# Fitting a nanobody to a DUF551 protein

A surface that mixes exposed strands with polar loops asks two things of a binder. Its greasy side chains need a close-fitting cover, while any polar groups buried along with them need new hydrogen bonds to replace those they made with water. That was the problem posed by this site on a DUF551 domain-containing protein from Alphaproteobacteria.

The target sequence, possibly one domain of the protein: MDRYPIATAPKDGLAIIVSHPDVGAFVMCWNPTATNHLFAPGQTGMWEAPDRSMTWKEGEDGPTEWSHLPA

The starting nanobody (VHH): EVQLVESGGGLVQPGGSLTLSCAASGSNFAGFDFAWYRQAPGKKRELVAEIMSSHNTFYMDSVKGRFTISRDNAKNSVYLQMNSLRAEDTAVYYCAAIVGHPYPPREYHWGQGTLVTVSS

Predicted starting complex, target first:
């Protein structure tokens, strides 16, 4: 499965797989209005699971790669 | 594992008050952070207030001074005191338990919601 740098990930709401080698991989989409006042105060926009069960900020502890969902 | 049940919603006139409650079941209540979110029809769910396991709190600007979040670890409950209610506060209010602090990704466990309607 092809993996791409997270900087190239679509931020249009498309569900993709985002990953970090030390954390794991999760299906998420970009939510441009999501906030995390505990981990990322002042940051707007982050990765969010489609069922809203999980968020993942950008930056040092954020995902590093992405891939397409399998068809 | 964590289950959340909200209560206390209802119909109230502008300027009125309500207290929402969120009863949590399961272990580790004291270690979780909690939040109230709300969702008006046709709008995205938005954060209203947070209370950390340290008891530090955060409020969205539009509710500061009107709403107070609190927790009672002995009763495994979280509360939202809502005063000076306005029509724009009309929404379904959701309690969330939040796991994974301080490390991302953060996991959210949601209640089913309680409806608050502010209407004359």
């Amino acid at each position: 499965m092809d993996r791409y740098p997270i900087a190239t990930a679509p931020k249009d709401g498309l569900a993709i797989i985002v990953s970090h080698p030390d954390v794991g991989a999760f299906v998420m989409c970009w939510n441009p209005t999501a906030t995390n006042h505990l981990f990322a105060p002042g940051q707007t926009g982050m990765w969010e699971a489609p069922d809203r069960s999980m968020t993942w900020k950008e930056g040092e502890d954020g995902p590093t790669e992405w891939s397409h969902l399998p068809a | 594992e964590v289950q959340l049940v909200e209560s206390g919603g209802g119909l109230v006139q502008p300027g009125g008050s309500l207290t929402l409650s969120c009863a949590a079941s399961g272990s580790n209540f004291a270690g979780f952070d909690f939040a109230w979110y709300r969702q008006a029809p046709g709008k995205k769910r938005e954060l209203v207030a947070e209370i950390m396991s340290s008891h530090n709190t955060f409020y969205m600007d539009s509710v500061k001074g009107r709403f107070t979040i609190s927790r009672d670890n002995a009763k495994n409950s979280v509360y939202l005191q809502m005063n000076s209610l306005r029509a724009e506060d009309t929404a379904v209010y959701y309690c969330a338990a939040i796991v994974g602090h301080p490390y991302p990704p953060r996991e959210y466990h949601w209640g089913q919601g309680t409806l608050v309607t502010v209407s004359s």

All structures and binding effects here were inferred by computation, not observed in experiments. A script chose the mutations and applied them to the best design so far, called the parent sequence. Residues are numbered sequentially along each chain, without an antibody numbering scheme, and CDR1 to CDR3 are the nanobody's variable loops.

## Trial 1: P105I and Y108L

P105I and Y108L put aliphatic side chains at two CDR3 positions, and the modelled interface deteriorated. Neither the starting nanobody nor this variant could be placed reliably on the target, so no contacts explain the result.

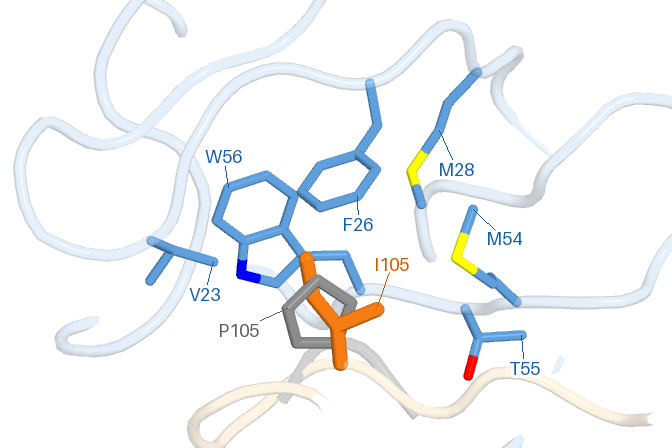
P105I, with the old side chain in gray, the new one in orange, and target residues including Phe26, Met54 and Trp56 in blue. These views use one predicted model apiece and draw its polar contacts as dashes; a bond that most other predictions lack is treated as absent in the text.

## Trial 2: R106N and Y108Q

Introducing two neutral amides into CDR3, R106N and Y108Q, was computed to be unfavorable. The loop gave up a positive charge and an aromatic ring, and its position on the target remained uncertain.

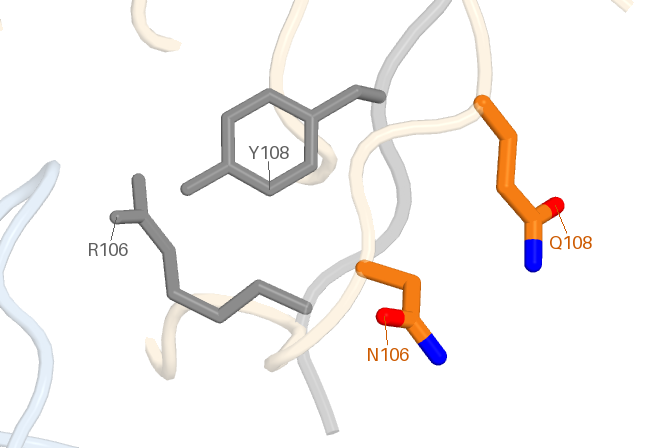
R106N and Y108Q, with no target residue near enough to be drawn.

## Trial 3: F58N and P104G

With F58N in CDR2 and P104G in CDR3, the modelled interface deteriorated. One mutation removed an aromatic ring and the other loosened the backbone. Without a dependable binding mode, neither could be singled out.

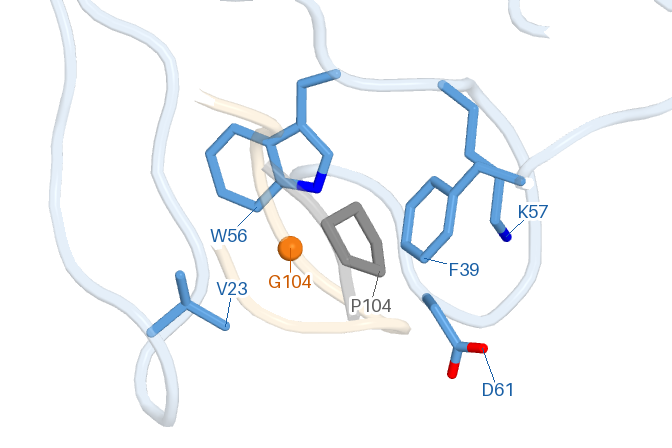
P104G near target residues including Trp56, Lys57 and Asp61.

## Trial 4: P102V and R106V

A pair of valines in CDR3, P102V and R106V, was computed to be unfavorable. Valine branches close to the backbone and tends to suit extended strands, but here no well-defined complex emerged to interpret.

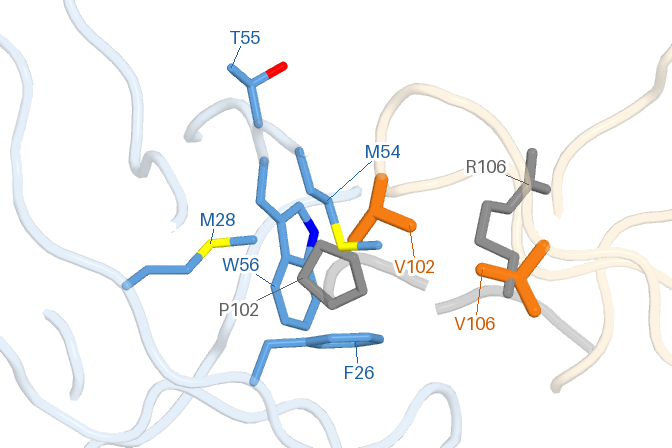
P102V and R106V, shown with the target's Phe26, Met28, Met54, Thr55 and Trp56.

## Trial 5: F58N and P102M

When F58N in CDR2 was combined with P102M in CDR3, the modelled interface deteriorated. The placement was again too uncertain to offer a reason, and the starting nanobody remained the parent sequence.

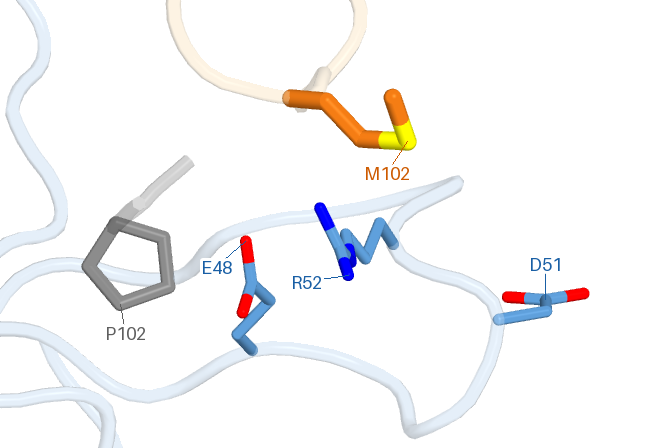
P102M, shown with the target's Glu48, Asp51 and Arg52.

## Trial 6: M52S and P105L

M52S in CDR2 and P105L in CDR3 improved the modelled interface, and the nanobody now took up a well-defined position. Its Leu105 nestled against the target's Phe26, Met54 and Trp56, a hydrophobic cluster carried on strands. Its Ser52 only grazed the target's Leu38.

Leucine plausibly suited this cluster by covering nonpolar surface while lifting proline's constraint on the backbone, though its effect was not separated from that of M52S. Isoleucine at the same position had given no such result in trial 1, perhaps because of its different branching or the accompanying Y108L. Both M52S and P105L were carried forward.

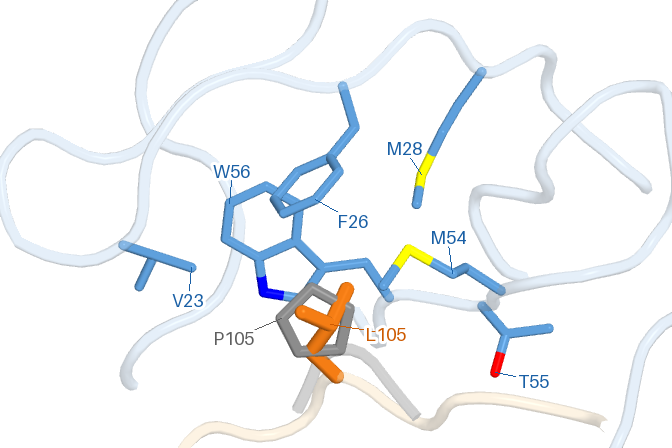
P105L among target residues including Phe26, Met54 and Trp56.

## Trial 7: G100N and Y108W

The CDR3 mutations G100N and Y108W were computed to be favorable. The binder's Tyr108 had rested on the target's Ser53 and Thr55 and hydrogen bonded to Asn36. Trp108 lost that bond but kept the packing and a backbone-to-backbone bond with Ser53. It also reached the target's Met54 and hydrogen bonded to Thr55, suggesting that the larger ring covered this strand better.

The binder's Asn100 made no consistent contact, although it may have shaped the loop. Elsewhere, its Tyr103 gained packing against the target's His20 and hydrogen bonds with Asp22 and Trp56, while its Glu50 lost a bond to the backbone of target His37. Both mutations joined the parent sequence.

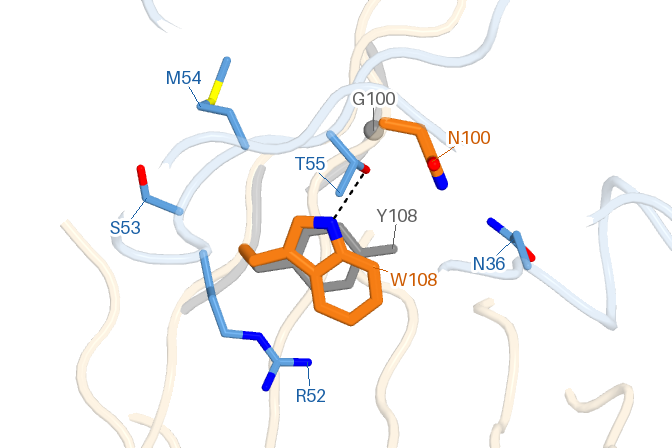
G100N and Y108W with target residues including Asn36, Ser53, Met54 and Thr55.

## Trial 8: S52N and Y103V

After S52N in CDR2 and Y103V in CDR3, the modelled interface deteriorated sharply, and the nanobody could no longer be placed reliably. Its Tyr103 had lain across the target's His20, Asp22, Val23 and Asp61, a spread that valine was probably too short to cover. The binder's Ser52 had only brushed target Leu38, but a cost from the larger asparagine could not be excluded.

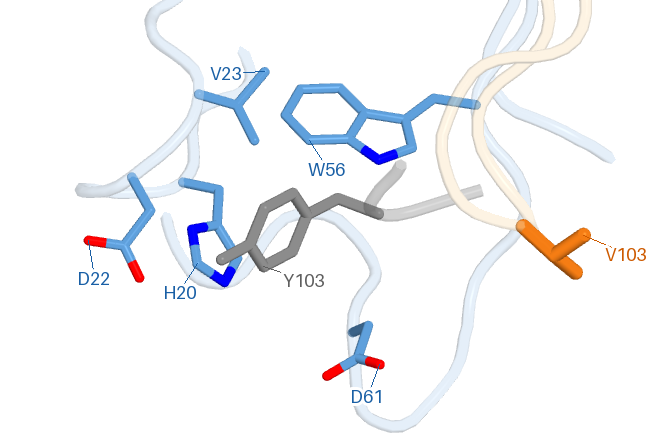
Y103V beside the target's His20, Asp22, Val23, Trp56 and Asp61.

## Trial 9: E50T and I51T

Two threonines in CDR2, E50T and I51T, were computed to be strongly unfavorable, leaving no clear binding mode. The binder's Glu50 had leaned on the target's Leu38 and hydrogen bonded to its backbone. Threonine can also form hydrogen bonds, but likely lacked the reach. The binder's Ile51 had little contact with that leucine, so any cost there may have arisen within the nanobody.

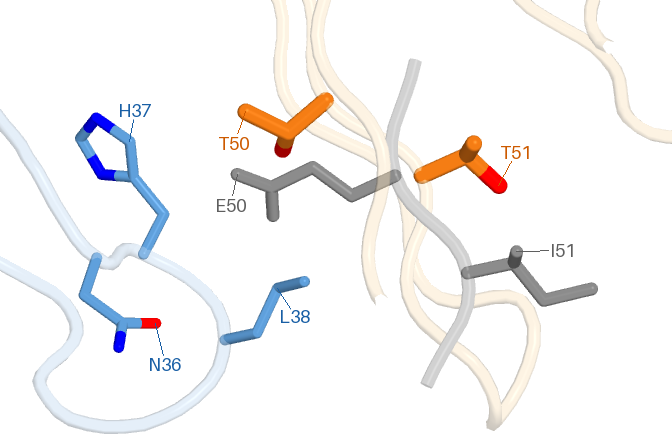
E50T and I51T next to the target's Asn36, His37 and Leu38.

## Trial 10: N56Y and T57S

N56Y and T57S, both in CDR2, made the modelled interface deteriorate severely, and the placement became uncertain. The original residues had only skimmed the target's Leu38, so their contacts do not explain so large a loss. A change in the shape of CDR2 is one possibility.

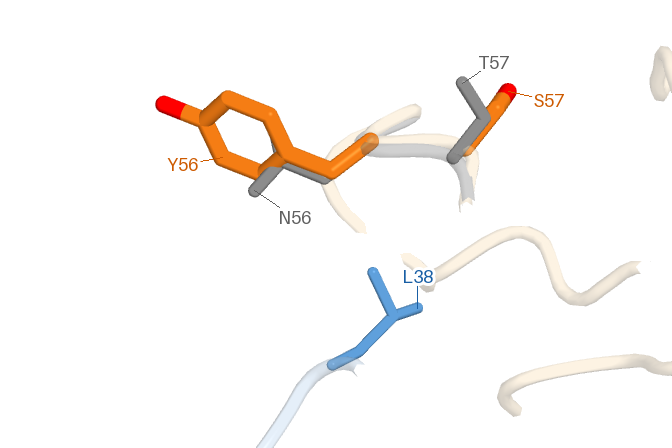
N56Y and T57S, shown with the target's Leu38.

## Trial 11: E107V and W108Y

Pairing E107V with the reversion W108Y in CDR3 was computed to be highly unfavorable, and no trustworthy complex remained. The binder's Glu107 had rested against the target's Met54, while its Trp108 had covered target residues Ser53 to Thr55.

Tyrosine at 108 had supported a defined complex in trial 6, so the smaller ring may not be the whole explanation. Valine at 107 could also have disturbed the way the loop lay along the target strand.

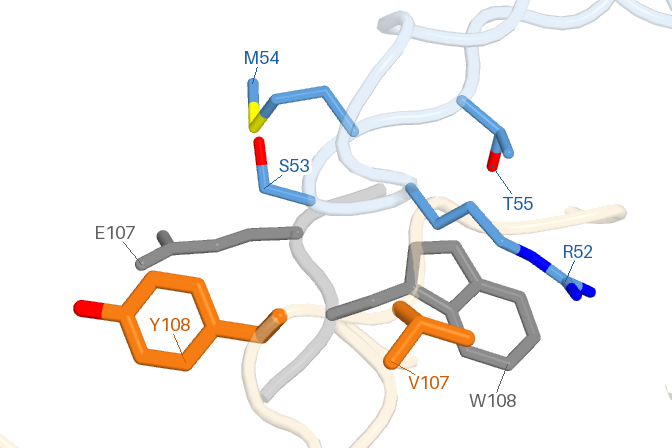
E107V and W108Y alongside the target's Arg52, Ser53, Met54 and Thr55.

## Trial 12: D33V and E107T

D33V in CDR1 and E107T in CDR3 removed two negative charges, and the modelled interface deteriorated greatly. The binder's Asp33 had contacted the target's Phe39, and its Glu107 the target's Met54, whereas the variant had no settled position. Although both acids had hydrophobic neighbours, making the pair less polar did not help. They may have mattered for loop shape.

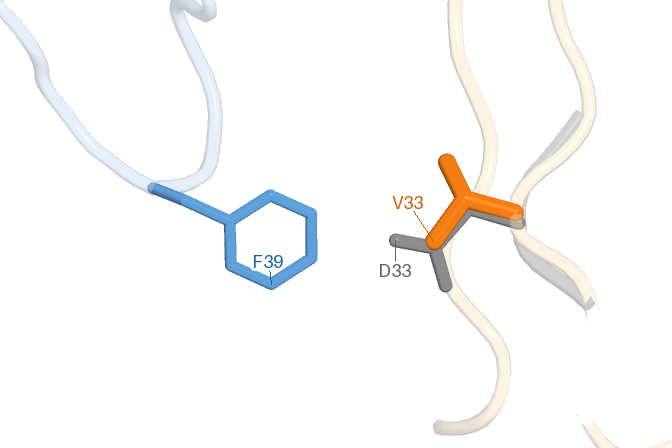
D33V beside the target's Phe39.

## Trial 13: D33I and L105E

D33I in CDR1 together with L105E in CDR3 was computed to be very unfavorable, and the defined binding mode disappeared. In the parent's arrangement, glutamate at 105 would have pressed a charge against the target's Phe26, Met54 and Trp56. Stripping water from a carboxylate without supplying a partner is costly, which makes this a likely cause. Replacing the binder's Asp33, next to target Phe39, may have added to it.

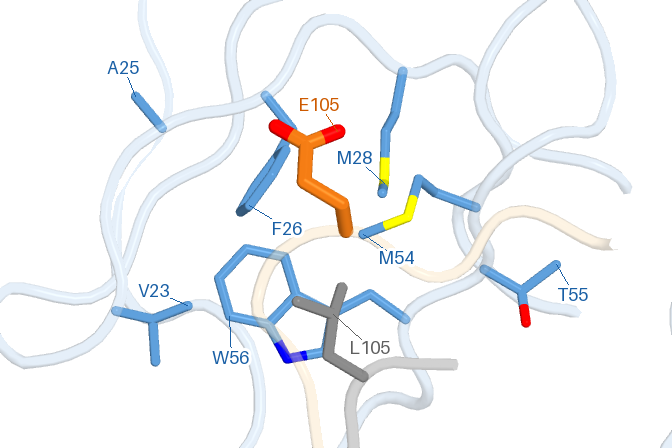
L105E with target residues including Phe26, Met28, Met54 and Trp56.

## Trial 14: Y103H and L105M

With Y103H and L105M in CDR3, the modelled interface deteriorated steeply and the nanobody lost its clear placement. Both mutations were fairly conservative. However, histidine is smaller and more polar than the tyrosine that had covered the target's His20 and Val23, and methionine is more flexible than the leucine that had met its hydrophobic cluster. At least one of these positions seemed to need a closer match than general chemical resemblance.

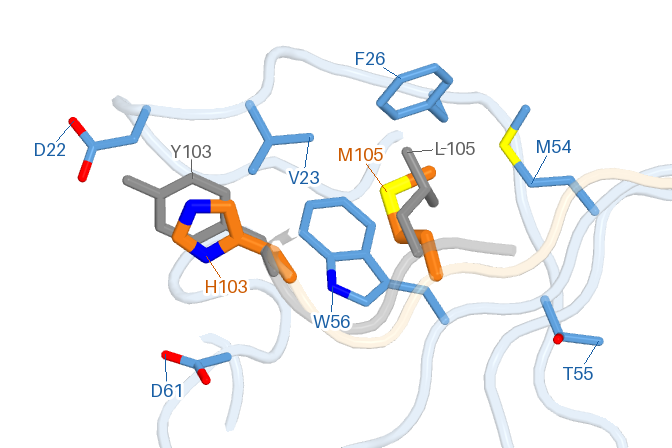
Y103H and L105M near target residues including Asp22, Val23, Phe26 and Trp56.

## Trial 15: P104G and R106S

P104G and R106S shrank two CDR3 residues, and the modelled interface improved greatly. The binder's Gly104 kept a backbone-to-backbone bond with the target's Lys57, while shedding proline's packing against Lys57 and Asp61. Its Ser106 likewise kept a backbone bond with target Thr55 and a hydrogen bond to Asn36, without arginine's packing against Asn36 and Phe39.

The new contacts appeared elsewhere. The binder's Asn100 now hydrogen bonded to target Asn36, and its Glu50 settled against target His37 and regained the bond to that residue's backbone. Its Tyr103 lost the bond to target Asp22.

Less bulk and a freer backbone may have let the target's loop sit better against the nanobody. P104G had been part of an unfavorable pair in trial 3, as had other replacements of Arg106 in trials 2 and 4, so the benefit probably depended on context. Both mutations entered the parent sequence.

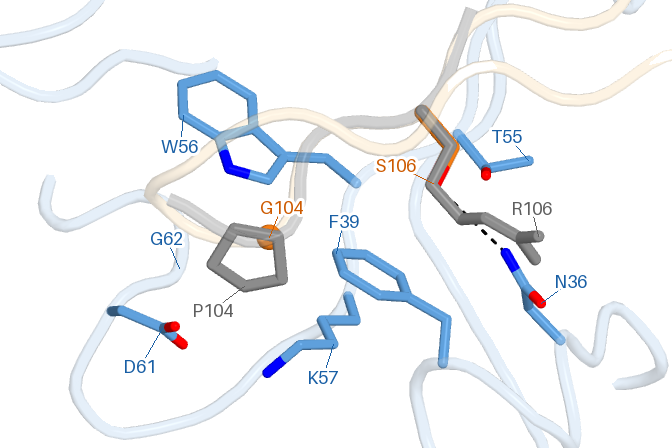
P104G and R106S with target residues including Asn36, Phe39, Thr55 and Lys57.

## Trial 16: F58N and W108T

Exchanging two aromatics for small polar residues, F58N in CDR2 and W108T in CDR3, was computed to be strongly unfavorable. The binder's Phe58 had covered the target's His37 and Leu38, whereas Asn58 scarcely reached His37. Its Thr108 retained the backbone bond with target Ser53 but lost tryptophan's packing against Asn36, Ser53, Met54 and Thr55, as well as the hydrogen bond to Thr55.

The binder's Glu50 also lost its bonds to the backbone of target His37 and Leu38, and new packing between its Glu107 and target Met54 did not compensate. Backbone pairing apparently needed support from one or both rings.

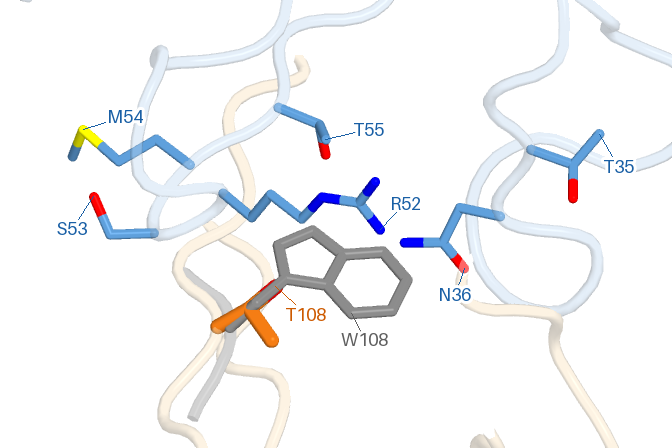
W108T beside target residues including Asn36, Ser53, Met54 and Thr55.

## Trial 17: G104I and E107N

G104I and E107N in CDR3 caused the modelled interface to deteriorate drastically, with no reliable placement left. The binder's Gly104 had paired with the backbone of target Lys57, while its Glu107 had only glancing contact with target Ser53 and Met54. Both glycine and proline had supported the Lys57 bond, and both are common in turns. Isoleucine may have resisted the required bend, though E107N could also have contributed.

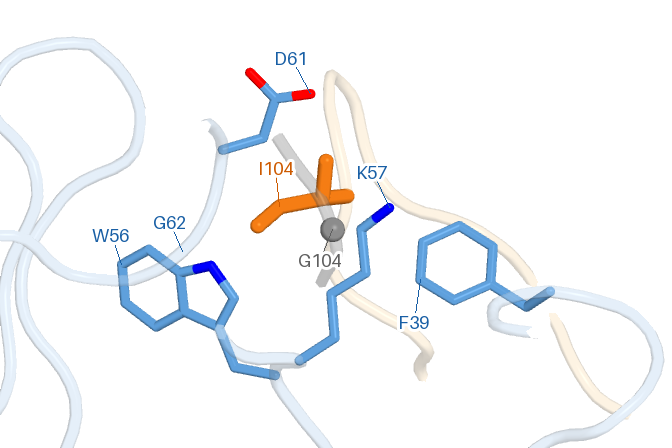
G104I near target residues including Trp56, Lys57 and Asp61.

## Trial 18: Y103F and S106T

Y103F and S106T in CDR3 left the modelled interface essentially unchanged. The binder's Phe103 kept the packing against target His20, Asp22 and Val23 and the backbone hydrogen bond to Trp56, and added contact with Asp61. Its Thr106 made the same bonds as serine to target Asn36 and Thr55.

This suggested that the ring at 103 mattered more than its hydroxyl, and that 106 had room for a methyl group. The parent sequence was retained.

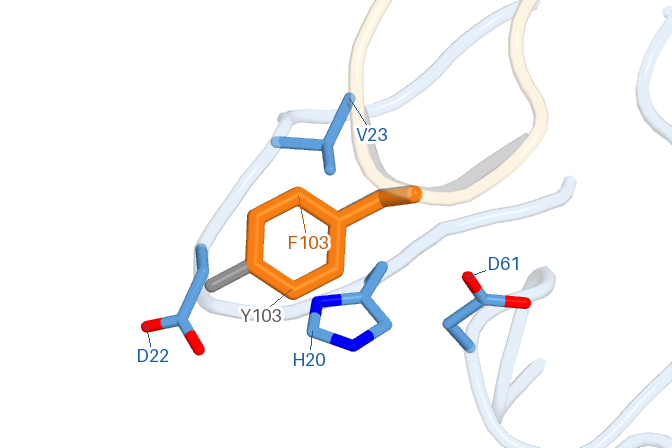
Y103F beside the target's His20, Asp22, Val23 and Asp61.

## The resulting design: M52S, G100N, P104G, P105L, R106S and Y108W

The best design came from trial 15. Its modelled interface was confidently predicted and greatly improved over the start.

Its sequence: EVQLVESGGGLVQPGGSLTLSCAASGSNFAGFDFAWYRQAPGKKRELVAEISSSHNTFYMDSVKGRFTISRDNAKNSVYLQMNSLRAEDTAVYYCAAIVNHPYGLSEWHWGQGTLVTVSS

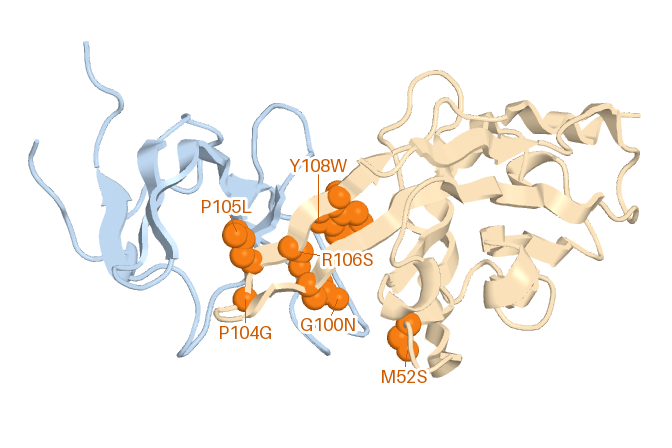
The whole final complex, with the target in pale blue, the binder in pale orange, and side chains that differ from the start as orange spheres.

## What this target wants from a binder

The predictions favored a CDR3 that ran along the target's Arg52 to Lys57 segment and bonded to its backbone. Binder positions 104, 106 and 108 paired with target Lys57, Thr55 and Ser53, and the binder's framework Trp110 added a hydrogen bond to the backbone of target Arg52.

Along this stretch of the binder, the preferred side chains were tyrosine or phenylalanine at 103, leucine at 105 against the target's hydrophobic cluster, and tryptophan at 108. Between them, the models favored glycine at 104 and a small hydroxyl residue, serine or threonine, at 106, which joined Asn100 in bonding to the target's Asn36. The target's loop at His37 and Leu38 formed a second anchor, best served by the binder's long, polar Glu50 and aromatic Phe58.

The predictions argued against a charge at binder position 105, small residues in place of the aromatics at 58, 103 and 108, a shorter side chain at 50, and isoleucine at 104. Variants that replaced the binder's Asp33, Glu107, or Asn56 and Thr57 also fared badly despite modest contacts. Because every trial changed two residues, these preferences are inferences from pairs, and they are most persuasive where the modelled contacts point the same way.